The surface this antibody fragment covers lies on a DICT domain-containing protein from Anaerolineae, where stretches of helix sit beside loops and strands and mix charged, polar and hydrophobic side chains. All structures here are modelled, so every effect on binding is a prediction rather than a measurement.

Target sequence: MTITIDSTFSVYQLLQRIQQEPLTLRDRASMTRISYTIEDATRLNRARNRIFVGFQRYSKMLPQVQRYREIIPFAESVYVFGVPDVELPALERVVYVPLAPNDYLSKEWFVISAGPQFNSALCSNERTQIDDPDASRRFEGLWTFNQEMVDILQNWLSSAVDAQPLANHTR

Starting antibody: VH: EVQLVQSGAEVKKPGASVKVSCKASGYTFTSYQMYWVRQAPGQGLEWIGEIFPWIDFTNFNEKFKSRATLTVDTSTSTAYLELSSLRSEDTAVYYCARFSAFDYWGQGTLVTVSS VL: DIQMTQSPSSLSASVGDRVTITCKASQNVSYFLAWFQQKPGKAPKGLIRSFTDLLSGVPSRFSGSGSGTDFTLTISSLQPEDFATYYCQQNYKVPVTFGQGTKVEIK

Structure prediction before any mutation:
Amino acid sequence: MTITIDSTFSVYQLLQRIQQEPLTLRDRASMTRISYTIEDATRLNRARNRIFVGFQRYSKMLPQVQRYREIIPFAESVYVFGVPDVELPALERVVYVPLAPNDYLSKEWFVISAGPQFNSALCSNERTQIDDPDASRRFEGLWTFNQEMVDILQNWLSSAVDAQPLANHTR
Amino acid sequence: EVQLVQSGAEVKKPGASVKVSCKASGYTFTSYQMYWVRQAPGQGLEWIGEIFPWIDFTNFNEKFKSRATLTVDTSTSTAYLELSSLRSEDTAVYYCARFSAFDYWGQGTLVTVSS
Amino acid sequence: DIQMTQSPSSLSASVGDRVTITCKASQNVSYFLAWFQQKPGKAPKGLIRSFTDLLSGVPSRFSGSGSGTDFTLTISSLQPEDFATYYCQQNYKVPVTFGQGTKVEIK
């Protein structure tokens, strides 16, 4: 399957534009804690959710592979976005969505989990560089539990992943 | 081929309203925002607002928020800008645009407001 | 609002010259910066997105550089069709704003 993402698609921009809450600047540790909270709805509480995660680069997912092996049995599906700087293991129900280095999504850390029992999204734009020391990395973004906002994000990402090769119809 | 085709030039009196259309073709209309930008004679570009066709949501430049309305008709892939209570300083070329991996602009619609 | 300040406002140049236009944002705009070209009586045309990425069909003599708040558009060897007005744009935060424009005229 060939997946093509418009280079200007941005879940950070979409959420920022439709949700008029103040942006929060967070360090990497805080981003990780929130990401784990969202993932644990499936890992620990078995919410059968569609999960969309942005790692910026595939190599940033390597330390999380065992965690995702624990998520997969209970998830409906998992979509992993990043620049493919390393190979990741083939994992059941995981779709790897390769990004180009200049894609807006490749600069974003996001975790979006959608389902009938639990909905949350963390969407962020990195204000530092990905290769900066971890303690100095900073992310600006929003964290929401609003089902309507989460549905807008997941539906938009699903549409972007399932690019239509022929007709641009609205019907 | 992506095209944005706008309605023709308009001449209006102060206090009137104008509605400019922008018909999109060649892409999935509901996957991208539509932007509205104007340019007064001899001046730079000024963003009026944006509409998200798939969620019926708009953002406006505060300057226009009380007088501008953005709408879409997804069945015809057409976006509309309506600007009310026109003044002479609203004389400008009005553009629709899609800003993405490929930038597309309508050909522009001249709106002239004169007494 | 994020203010976009271009420099210079206008310049005169000859065919073959190297032309440099700067754009300064009042705050960091991340990767949401673009450059546009506009000829008289025509709609603007996109040149660059993400401050460095040339759009399809744009000649390689155009290049962009910079980061954060300071950005540069360069035309390495000016051609007759490059006499136009150039605008930078930030699309990071509402309202979307443009620089005031830089008019490039034949000397």
């Amino acid at each position: 399957m060939t997946i093509t993402i418009d280079s200007t698609f941005s879940v950070y921009q979409l959420l920022q534009r439709i949700q008029q809450e103040p942006l929060t600047l967070r360090d990497r540790a805080s981003m990780t804690r929130i990401s784990y909270t969202i993932e644990d709805a499936t890992r620990l509480n078995r919410a059968r959710n569609r999960i969309f995660v942005g790692f910026q680069r595939y190599s940033k997912m390597l330390p999380q592979v065992q965690r995702y092996r624990e998520i997969i049995p209970f998830a409906e599906s998992v979509y992993v976005f990043g620049v493919p700087d390393v190979e990741l293991p083939a994992l059941e129900r995981v779709v790897y969505v390769p990004l180009a280095p200049n894609d807006y999504l490749s600069k974003e850390w996001f975790v979006i989990s959608a389902g009938p029992q639990f909905n949350s999204a963390l969407c962020s734009n990195e204000r530092t560089q990905i290769d900066d020391p971890d303690a100095s990395r900073r992310f600006e973004g929003l964290w929401t539990f609003n089902q309507e906002m989460v549905d807008i994000l997941q539906n938009w990402l699903s549409s972007a992943v399932d690019a239509q090769p022929l007709a641009n119809h609205t019907r | 081929e992506v095209q944005l085709v706008q309605s023709g030039a308009e001449v209006k009196k102060p206090g009137a309203s104008v509605k400019v259309s922008c018909k999109a073709s060649g892409y999935t209309f509901t996957s991208y925002q539509m932007y509205w930008v104007r340019q007064a004679p001899g001046q730079g570009l000024e963003w009026i607002g944006e509409i998200f066709p798939w969620i019926d949501f708009t953002n406006f430049n505060e300057k226009f928020k009380s007088r501008a309305t953005l709408t879409v008709d997804t069945s015809t892939s057409t976006a509309y800008l309506e600007l009310s209570s026109l003044r002479s300083e609203d004389t400008a070329v009005y553009y629709c645009a899609r800003f993405s991996a490929f930038d597309y602009w309508g050909q522009g619609t001249l709106v002239t407001v004169s007494s | 609002d994020i203010q976009m300040t271009q420099s210079p406002s206008s310049l005169s140049a000859s065919v073959g010259d190297r032309v440099t236009i700067t754009c300064k944002a009042s705050q960091n705009v991340s990767y949401f910066l673009a450059w546009f070209q506009q000829k008289p009586g025509k709609a603007p045309k996109g040149l660059i997105r993400s401050f460095t990425d040339l759009l399809s069909g744009v000649p390689s003599r155009f290049s962009g550089s910079g980061s954060g708040t300071d950005f540069t558009l360069t035309i390495s060897s000016l051609q007759p069709e490059d006499f136009a007005t150039y605008y930078c744009q930030q699309n990071y935060k509402v309202p979307v704003t443009f620089g005031q424009g830089t008019k490039v005229e034949i000397k």

Antibody residues are marked VH or VL and numbered sequentially along each chain; unmarked residues belong to the target. Each candidate is built on the best design so far and compared with it.

Problem: What does VH F29->Y + VL Y31->F + VL Y92->Q do? VH F29 has no steady contact. VL Y31 hydrogen-bonds to Y104 and E108 and packs against them, K107 and N125. VL Y92 hydrogen-bonds to Y12, R127 and E140.

Solution: The candidate ranks lower. VH Y29 still makes no contact, and VL F31 keeps only the packing on Y104 and K107. VL Q92 trades E140 for a backbone bond to Q16. The thinner polar network may be responsible.

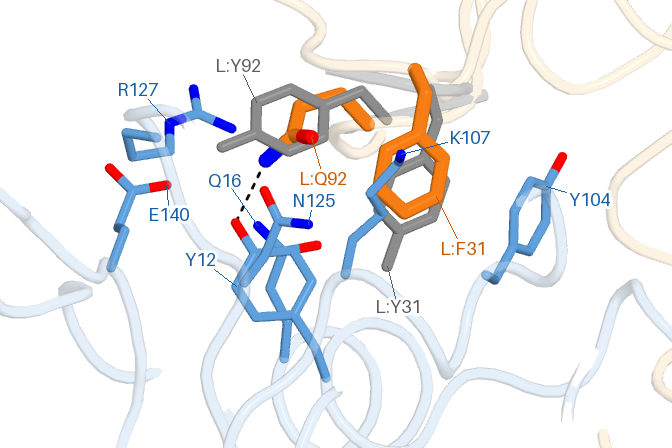
VL Y92->Q and VL Y31->F near Y12, Y104, R127 and E140, with old side chains gray, new ones orange and target residues blue. Dashes in these pictures mark polar contacts in a single prediction; some don't hold up in repeat predictions, and the text doesn't count them.

Problem: VH G26, Y27 and T30, in CDR-H1, have no steady hold on the target. How does VH G26->F + VH Y27->F + VH T30->I fare?

Solution: By the model, it is less likely to bind. The phenylalanines only graze L166, and VH I30 finds no partner. VH A101 loses its backbone bond to D6 while VH S100 gains one to T8. The added hydrophobic surface seems to find little to cover.

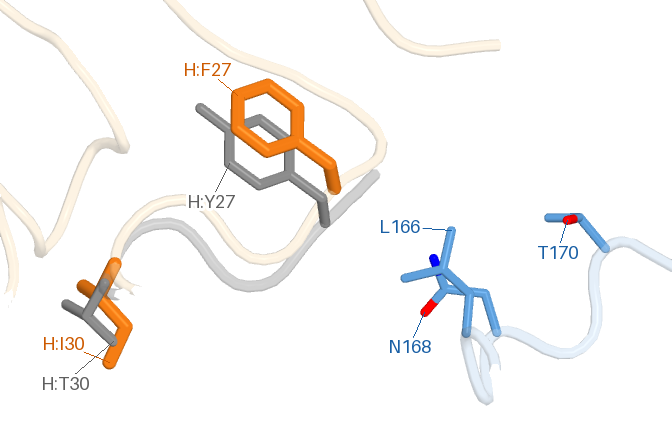
VH T30->I and VH Y27->F with L166, N168 and T170.

Problem: VL S30 hydrogen-bonds to N125, and framework residue VL R49 to S7. What follows from VL S30->G + VL R49->P?

Solution: The pair is predicted to be harmless, ranking about the same, and is not kept. Both bonds go, but the VL P49 backbone bonds to Y104, VH S100 bonds to T8, and VH F99 packs on Q13. Gains and losses may cancel.

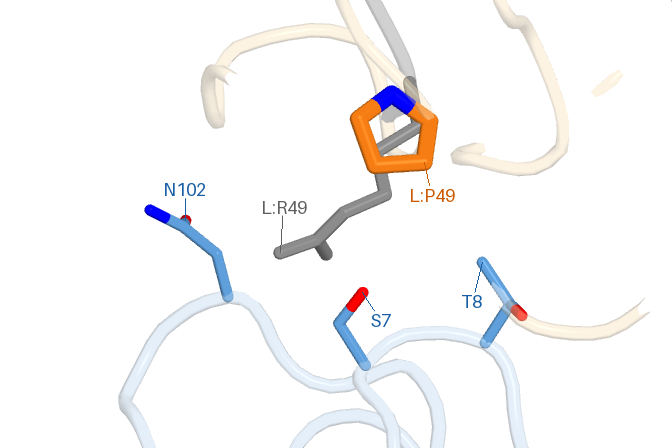
VL R49->P with S7, T8 and N102.

Problem: Consider VL D53->L + VL N91->D. VL D53 hydrogen-bonds to N102, while VL N91 bonds through its backbone to Q13 and R17, and through its side chain to R17. What happens?

Solution: These mutations are expected to hurt. VL D91 forms a salt bridge with R17 but lets go of Q13, and VL L53 loses N102. R17 already pairs with VH E50, so another acid may add too little to cover the losses.

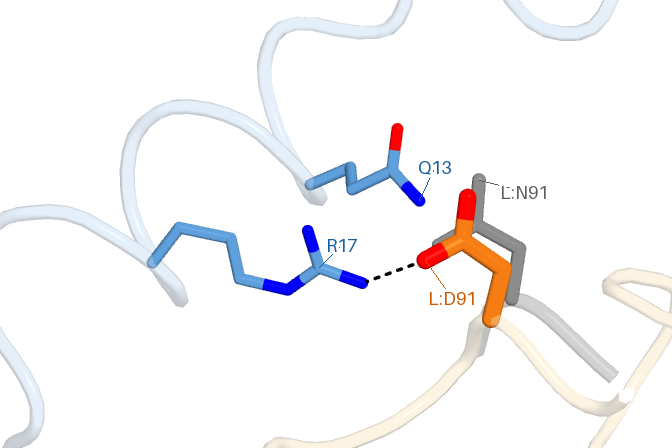
VL N91->D with Q13 and R17.

Problem: VH W54 packs on L14 and W156, VL Y92 bonds to Y12, R127 and E140, and VL K93 brushes Q16, R17 and L23. Where does VH W54->Y + VL Y92->S + VL K93->L rank?

Solution: It ranks far lower, and the model cannot place it reliably. Shrinking aromatic side chains in both chains could weaken separate footholds at once, though no single mutation can be blamed.

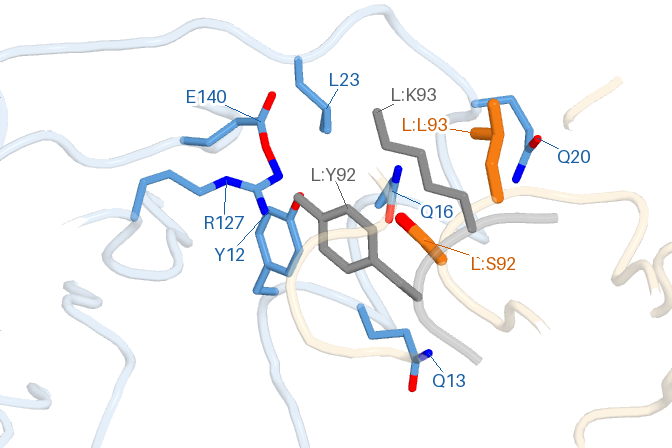
VL Y92->S and VL K93->L near Y12, Q16, L23, R127 and E140.

Problem: What about VH Y27->R + VL Y31->W? VH Y27 has no steady partner, whereas VL Y31 lies against Y104, K107, E108 and N125.

Solution: The change is predicted to be harmful. VH R27 stays out of contact. VL W31 keeps K107 and hydrogen-bonds to N125 and the E126 backbone, but leaves Y104 and E108, while VL Y92 loses Y12. The larger ring may fit this spot poorly.

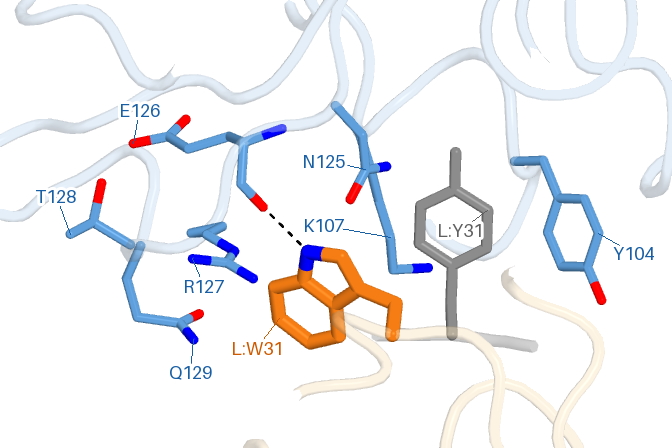
VL Y31->W with Y104, K107, N125 and E126.

Problem: VL N91 bonds to Q13 and R17, and its neighbour VL Y92 to Y12, R127 and E140. What is the effect of VL N91->L + VL Y92->L?

Solution: Binding is far less likely, by the model, and no dependable pose emerges. Leucine side chains cannot hydrogen-bond, so they probably leave polar target groups without partners.

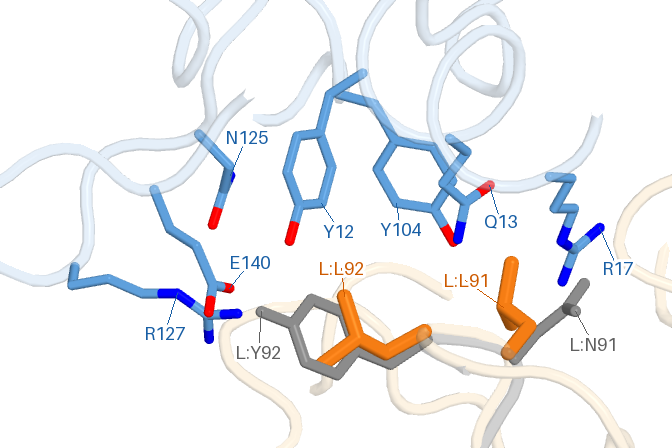
VL Y92->L and VL N91->L near Y12, Q13, R17, R127 and E140.

Problem: How does VH Y27->G + VL S30->L + VL V94->F compare? VH Y27 makes no steady contact, VL S30 bonds to N125, and VL V94 packs on R17.

Solution: The candidate ranks much lower, with its placement uncertain. Bulkier side chains might crowd N125 and R17, and glycine might loosen CDR-H1, but there are no trustworthy contacts to decide the matter.

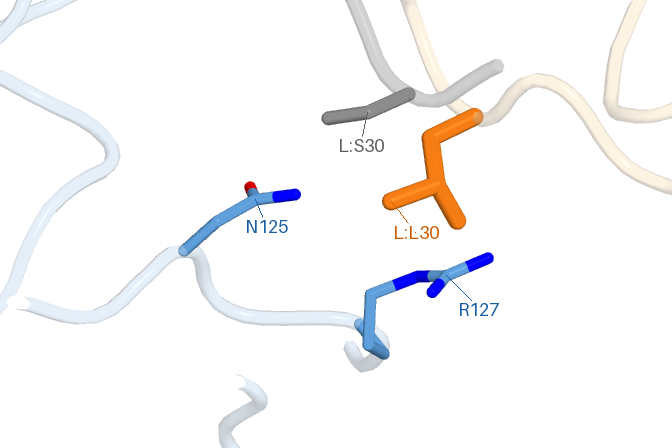
VL S30->L with N125 and R127, the variant laid onto the earlier design's pose.

Problem: VH G26 has no steady contact, VH Y32 bonds to D6 and packs on D6 and F9, and VH N59 bonds to the R17 backbone. What does VH G26->N + VH Y32->P + VH N59->L do?

Solution: It is expected to hurt badly, and the model settles on no convincing complex. Proline and leucine lack the side-chain groups for those bonds, and proline may also distort the loop.

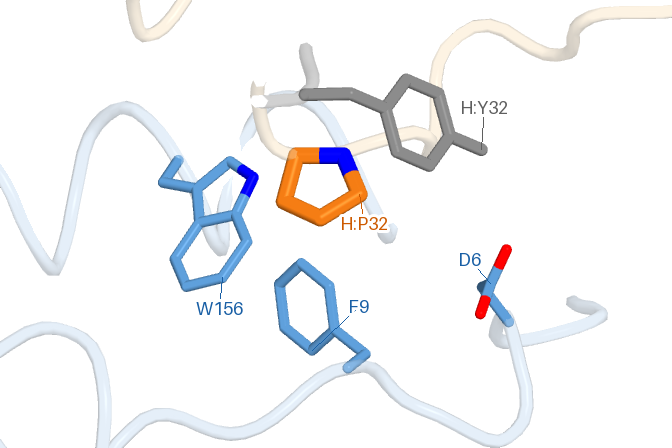
VH Y32->P with D6, F9 and W156.

Problem: What comes of VH T58->S + VL Y92->D? VH T58 has no steady contact; VL Y92 packs on Y12 and bonds to Y12, R127 and E140.

Solution: This candidate ranks higher and becomes the best design so far. VL D92 keeps the Y12 bond, adds a backbone bond to Q16 and forms a salt bridge with R127. It sits near the like-charged E140, but VL K93 now pairs with that acid and packs on L23. VL Y31 loses E108. Charge matching plausibly explains the gain, although VH S58, still without contacts, is not tested separately.

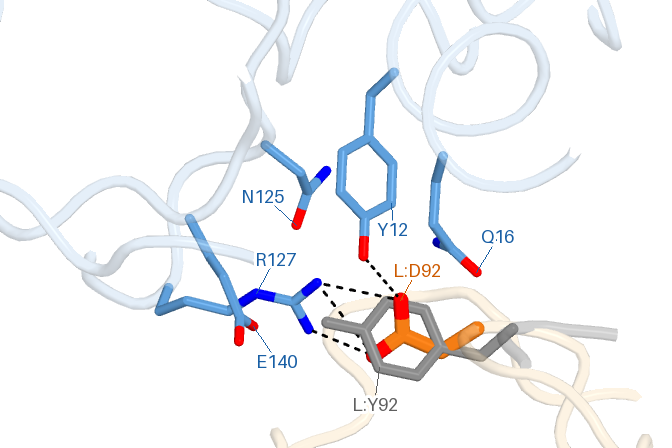
VL Y92->D with Y12, Q16, R127 and E140.

Problem: VH F57 packs on I18, VL V29 grazes R127, and VL N91 bonds to Q13 and R17. How does VH F57->H + VL V29->I + VL N91->T fare?

Solution: The set is predicted to be helpful, and all of it carries forward. VH H57 keeps I18 and adds a bond to the R17 backbone, perhaps because histidine offers both a ring and polar nitrogens. VL T91 retains the backbone bonds to Q13 and R17, and VL I29 still only grazes R127. The credit cannot be divided.

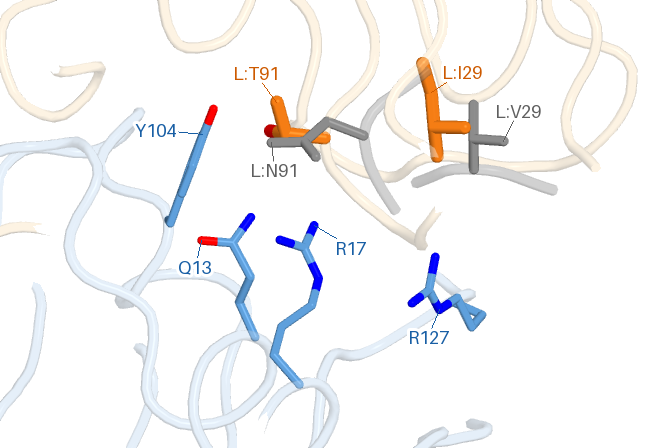
VL N91->T and VL V29->I with Q13, R17, Y104 and R127.

Problem: Take VH S31->F + VH F52->D + VL S30->N. VH S31 brushes W156, VH F52 packs on L14 and R17, and VL S30 bonds to N125. What is the result?

Solution: By the model, this antibody is much less likely to bind, and its pose is unresolved. Putting a charge against the hydrophobic L14 is one plausible cost, though either other mutation could contribute.

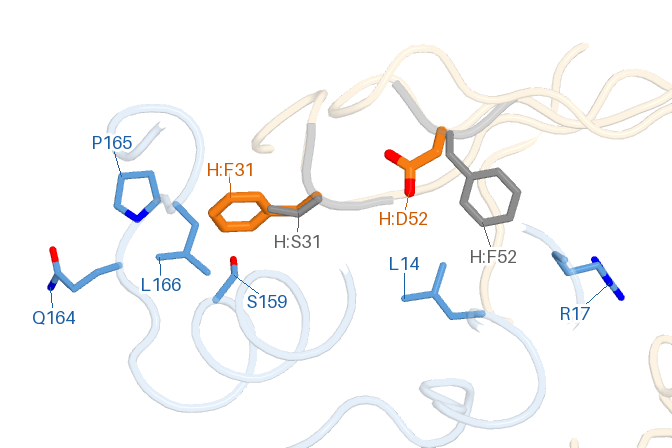
VH S31->F and VH F52->D near L14, R17 and S159, the variant laid onto the earlier design's pose.

Problem: VL N28 hydrogen-bonds with R127, and VL I29 lightly touches it. What does VL N28->F + VL I29->V change?

Solution: The ranking is lower. VL F28 packs on R127 without hydrogen bonds, VL V29 still just grazes it, and VL Y31 stops packing on Y104. Packing may be a poor substitute for polar contact here, or the loop may sit less well.

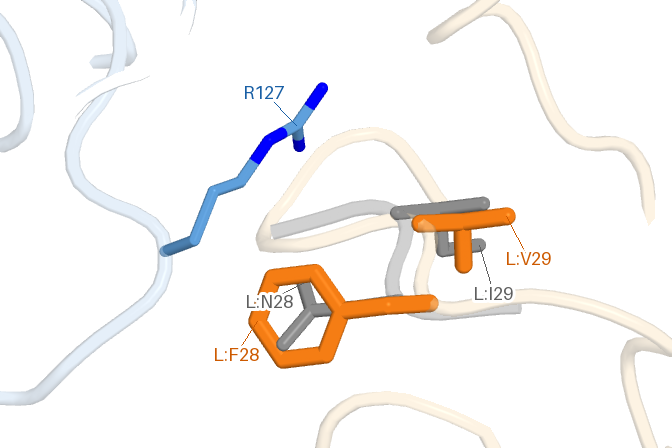
VL N28->F and VL I29->V with R127.

Problem: How does VH S31->N + VL K93->Y do? VH S31 skims W156. VL K93 packs on L23 and forms a salt bridge with E140, close to the like-charged R127.

Solution: It is predicted to be very harmful. VH N31 makes only glancing contacts, and VL N28 loses its bonds to R127. VL Y93 keeps L23 but offers E140 only a neutral hydrogen bond. Without the lysine, E140 and VL D92 may repel each other more strongly.

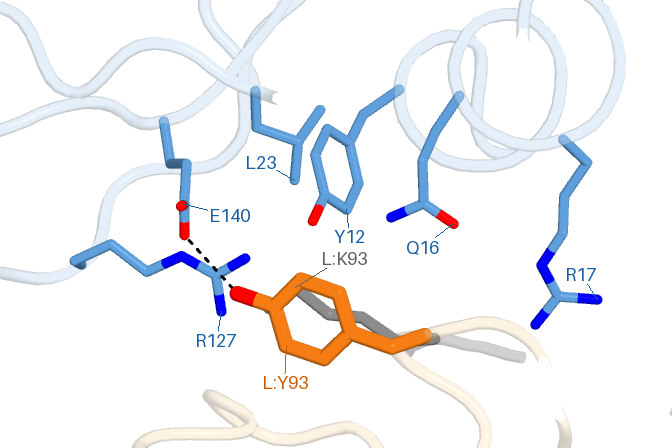
VL K93->Y with L23, R127 and E140.

Problem: VH Q33 has no steady contact, and VL Y31 now packs on N102, Y104 and K107. Where does VH Q33->F + VL Y31->N rank?

Solution: It ranks higher, and both mutations are kept. VH F33 packs on L14 and R17, taking over the R17 contact from VH F52, while VL N31 still reaches Y104 and K107. VH W54 gains N155 and VH F99 gains Q13. The new ring probably fills unused space, but neither mutation is tested alone.

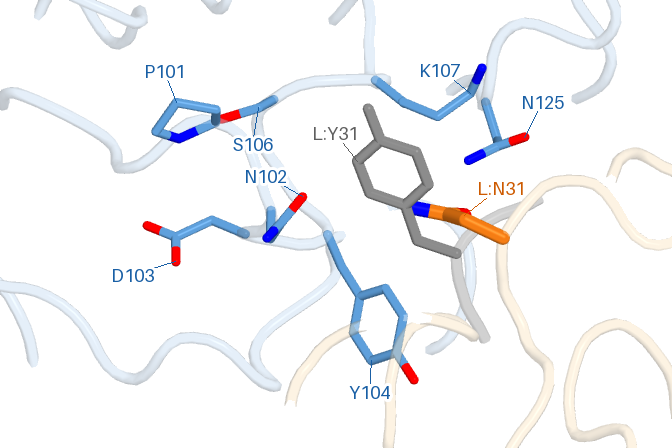
VL Y31->N with N102, Y104 and K107.

Problem: What does VH H57->Q + VH F99->Q + VL D92->Y bring? VH H57 packs on I18 and bonds to Q20 and the R17 backbone. VH F99 packs on Q13. VL D92 bonds to Y12 and Q16 and pairs with R127.

Solution: The combination is expected to hurt greatly. VH Q57 holds only I18, VH Q99 loses contact, and VL Y92 touches Y12, N125 and E140 but gives up the R127 salt bridge. The losses in both chains likely add up.

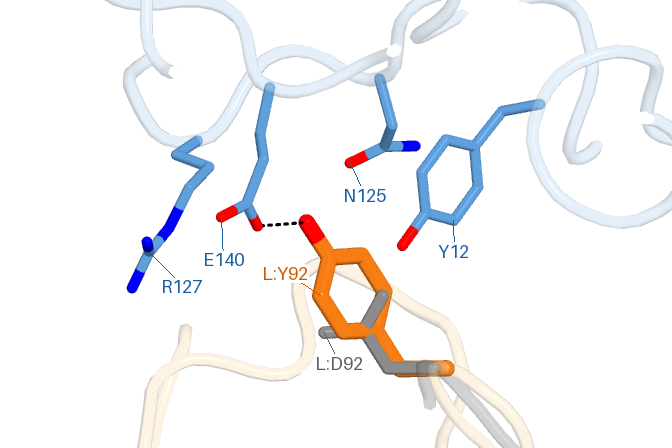
VL D92->Y with Y12, N125, R127 and E140.

Problem: VH F33 packs on L14 and R17, VL N31 packs on Y104 and K107, and VL D92 pairs with R127. What happens with VH F33->R + VL N31->G + VL D92->N?

Solution: The candidate ranks far lower and has no credible pose. Arginine would bring positive charge toward R17, glycine removes a packing side chain, and asparagine cannot form the salt bridge. Any of these could matter.

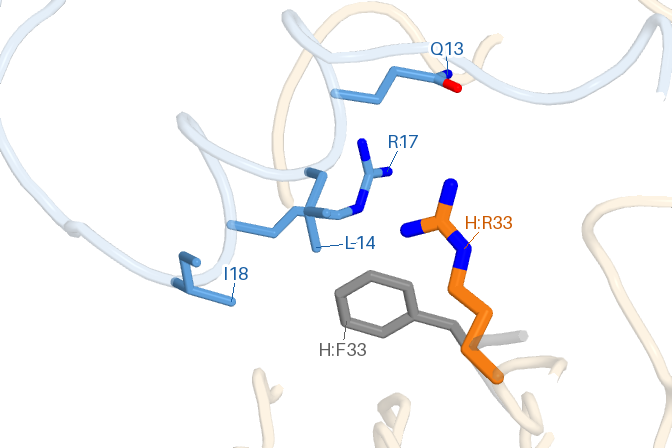
VH F33->R with Q13, L14, R17 and I18, the variant laid onto the earlier design's pose.

The best design overall carries VH Q33->F + VH F57->H + VH T58->S + VL V29->I + VL Y31->N + VL N91->T + VL Y92->D. It ranks far higher than the start, and its interface is modelled with confidence.

Final antibody: VH: EVQLVQSGAEVKKPGASVKVSCKASGYTFTSYFMYWVRQAPGQGLEWIGEIFPWIDHSNFNEKFKSRATLTVDTSTSTAYLELSSLRSEDTAVYYCARFSAFDYWGQGTLVTVSS VL: DIQMTQSPSSLSASVGDRVTITCKASQNISNFLAWFQQKPGKAPKGLIRSFTDLLSGVPSRFSGSGSGTDFTLTISSLQPEDFATYYCQQTDKVPVTFGQGTKVEIK

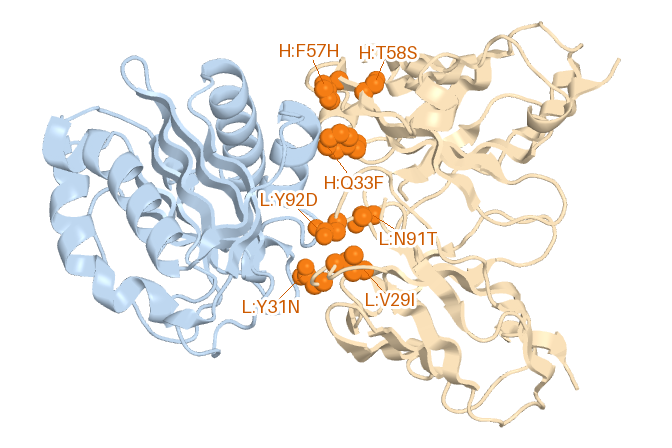
The whole final complex, with the target pale blue, the antibody pale orange and side chains that differ from the start as orange spheres.

The predictions favor a binder that surrounds the target helix running from Y12 to I18. Aromatic side chains at VH 33, 52 and 54 cover L14, R17 and W156, with VH I55 on I18 and I152, VH F99 on Q13, and VH Y32 on D6 and F9. R17 also takes polar partners: an acid at VH 50, and hydrogen bonds from VH H57, VH N59 and the backbone of VL T91. At R127 and E140, the favored arrangement is an acid at VL 92 beside a base at VL 93. A small residue suits VL 30, and asparagine suffices at VL 31.

Because the mutations come in groups, the cautions are inferences. The predictions argue against removing the VL 92 and VL 93 charges, placing charges against L14, swapping hydrogen-bonding side chains for hydrophobic ones at VL 28, VL 91 or VH 59, and adding hydrophobic bulk at VH 26 and VH 30, where the target offers little contact.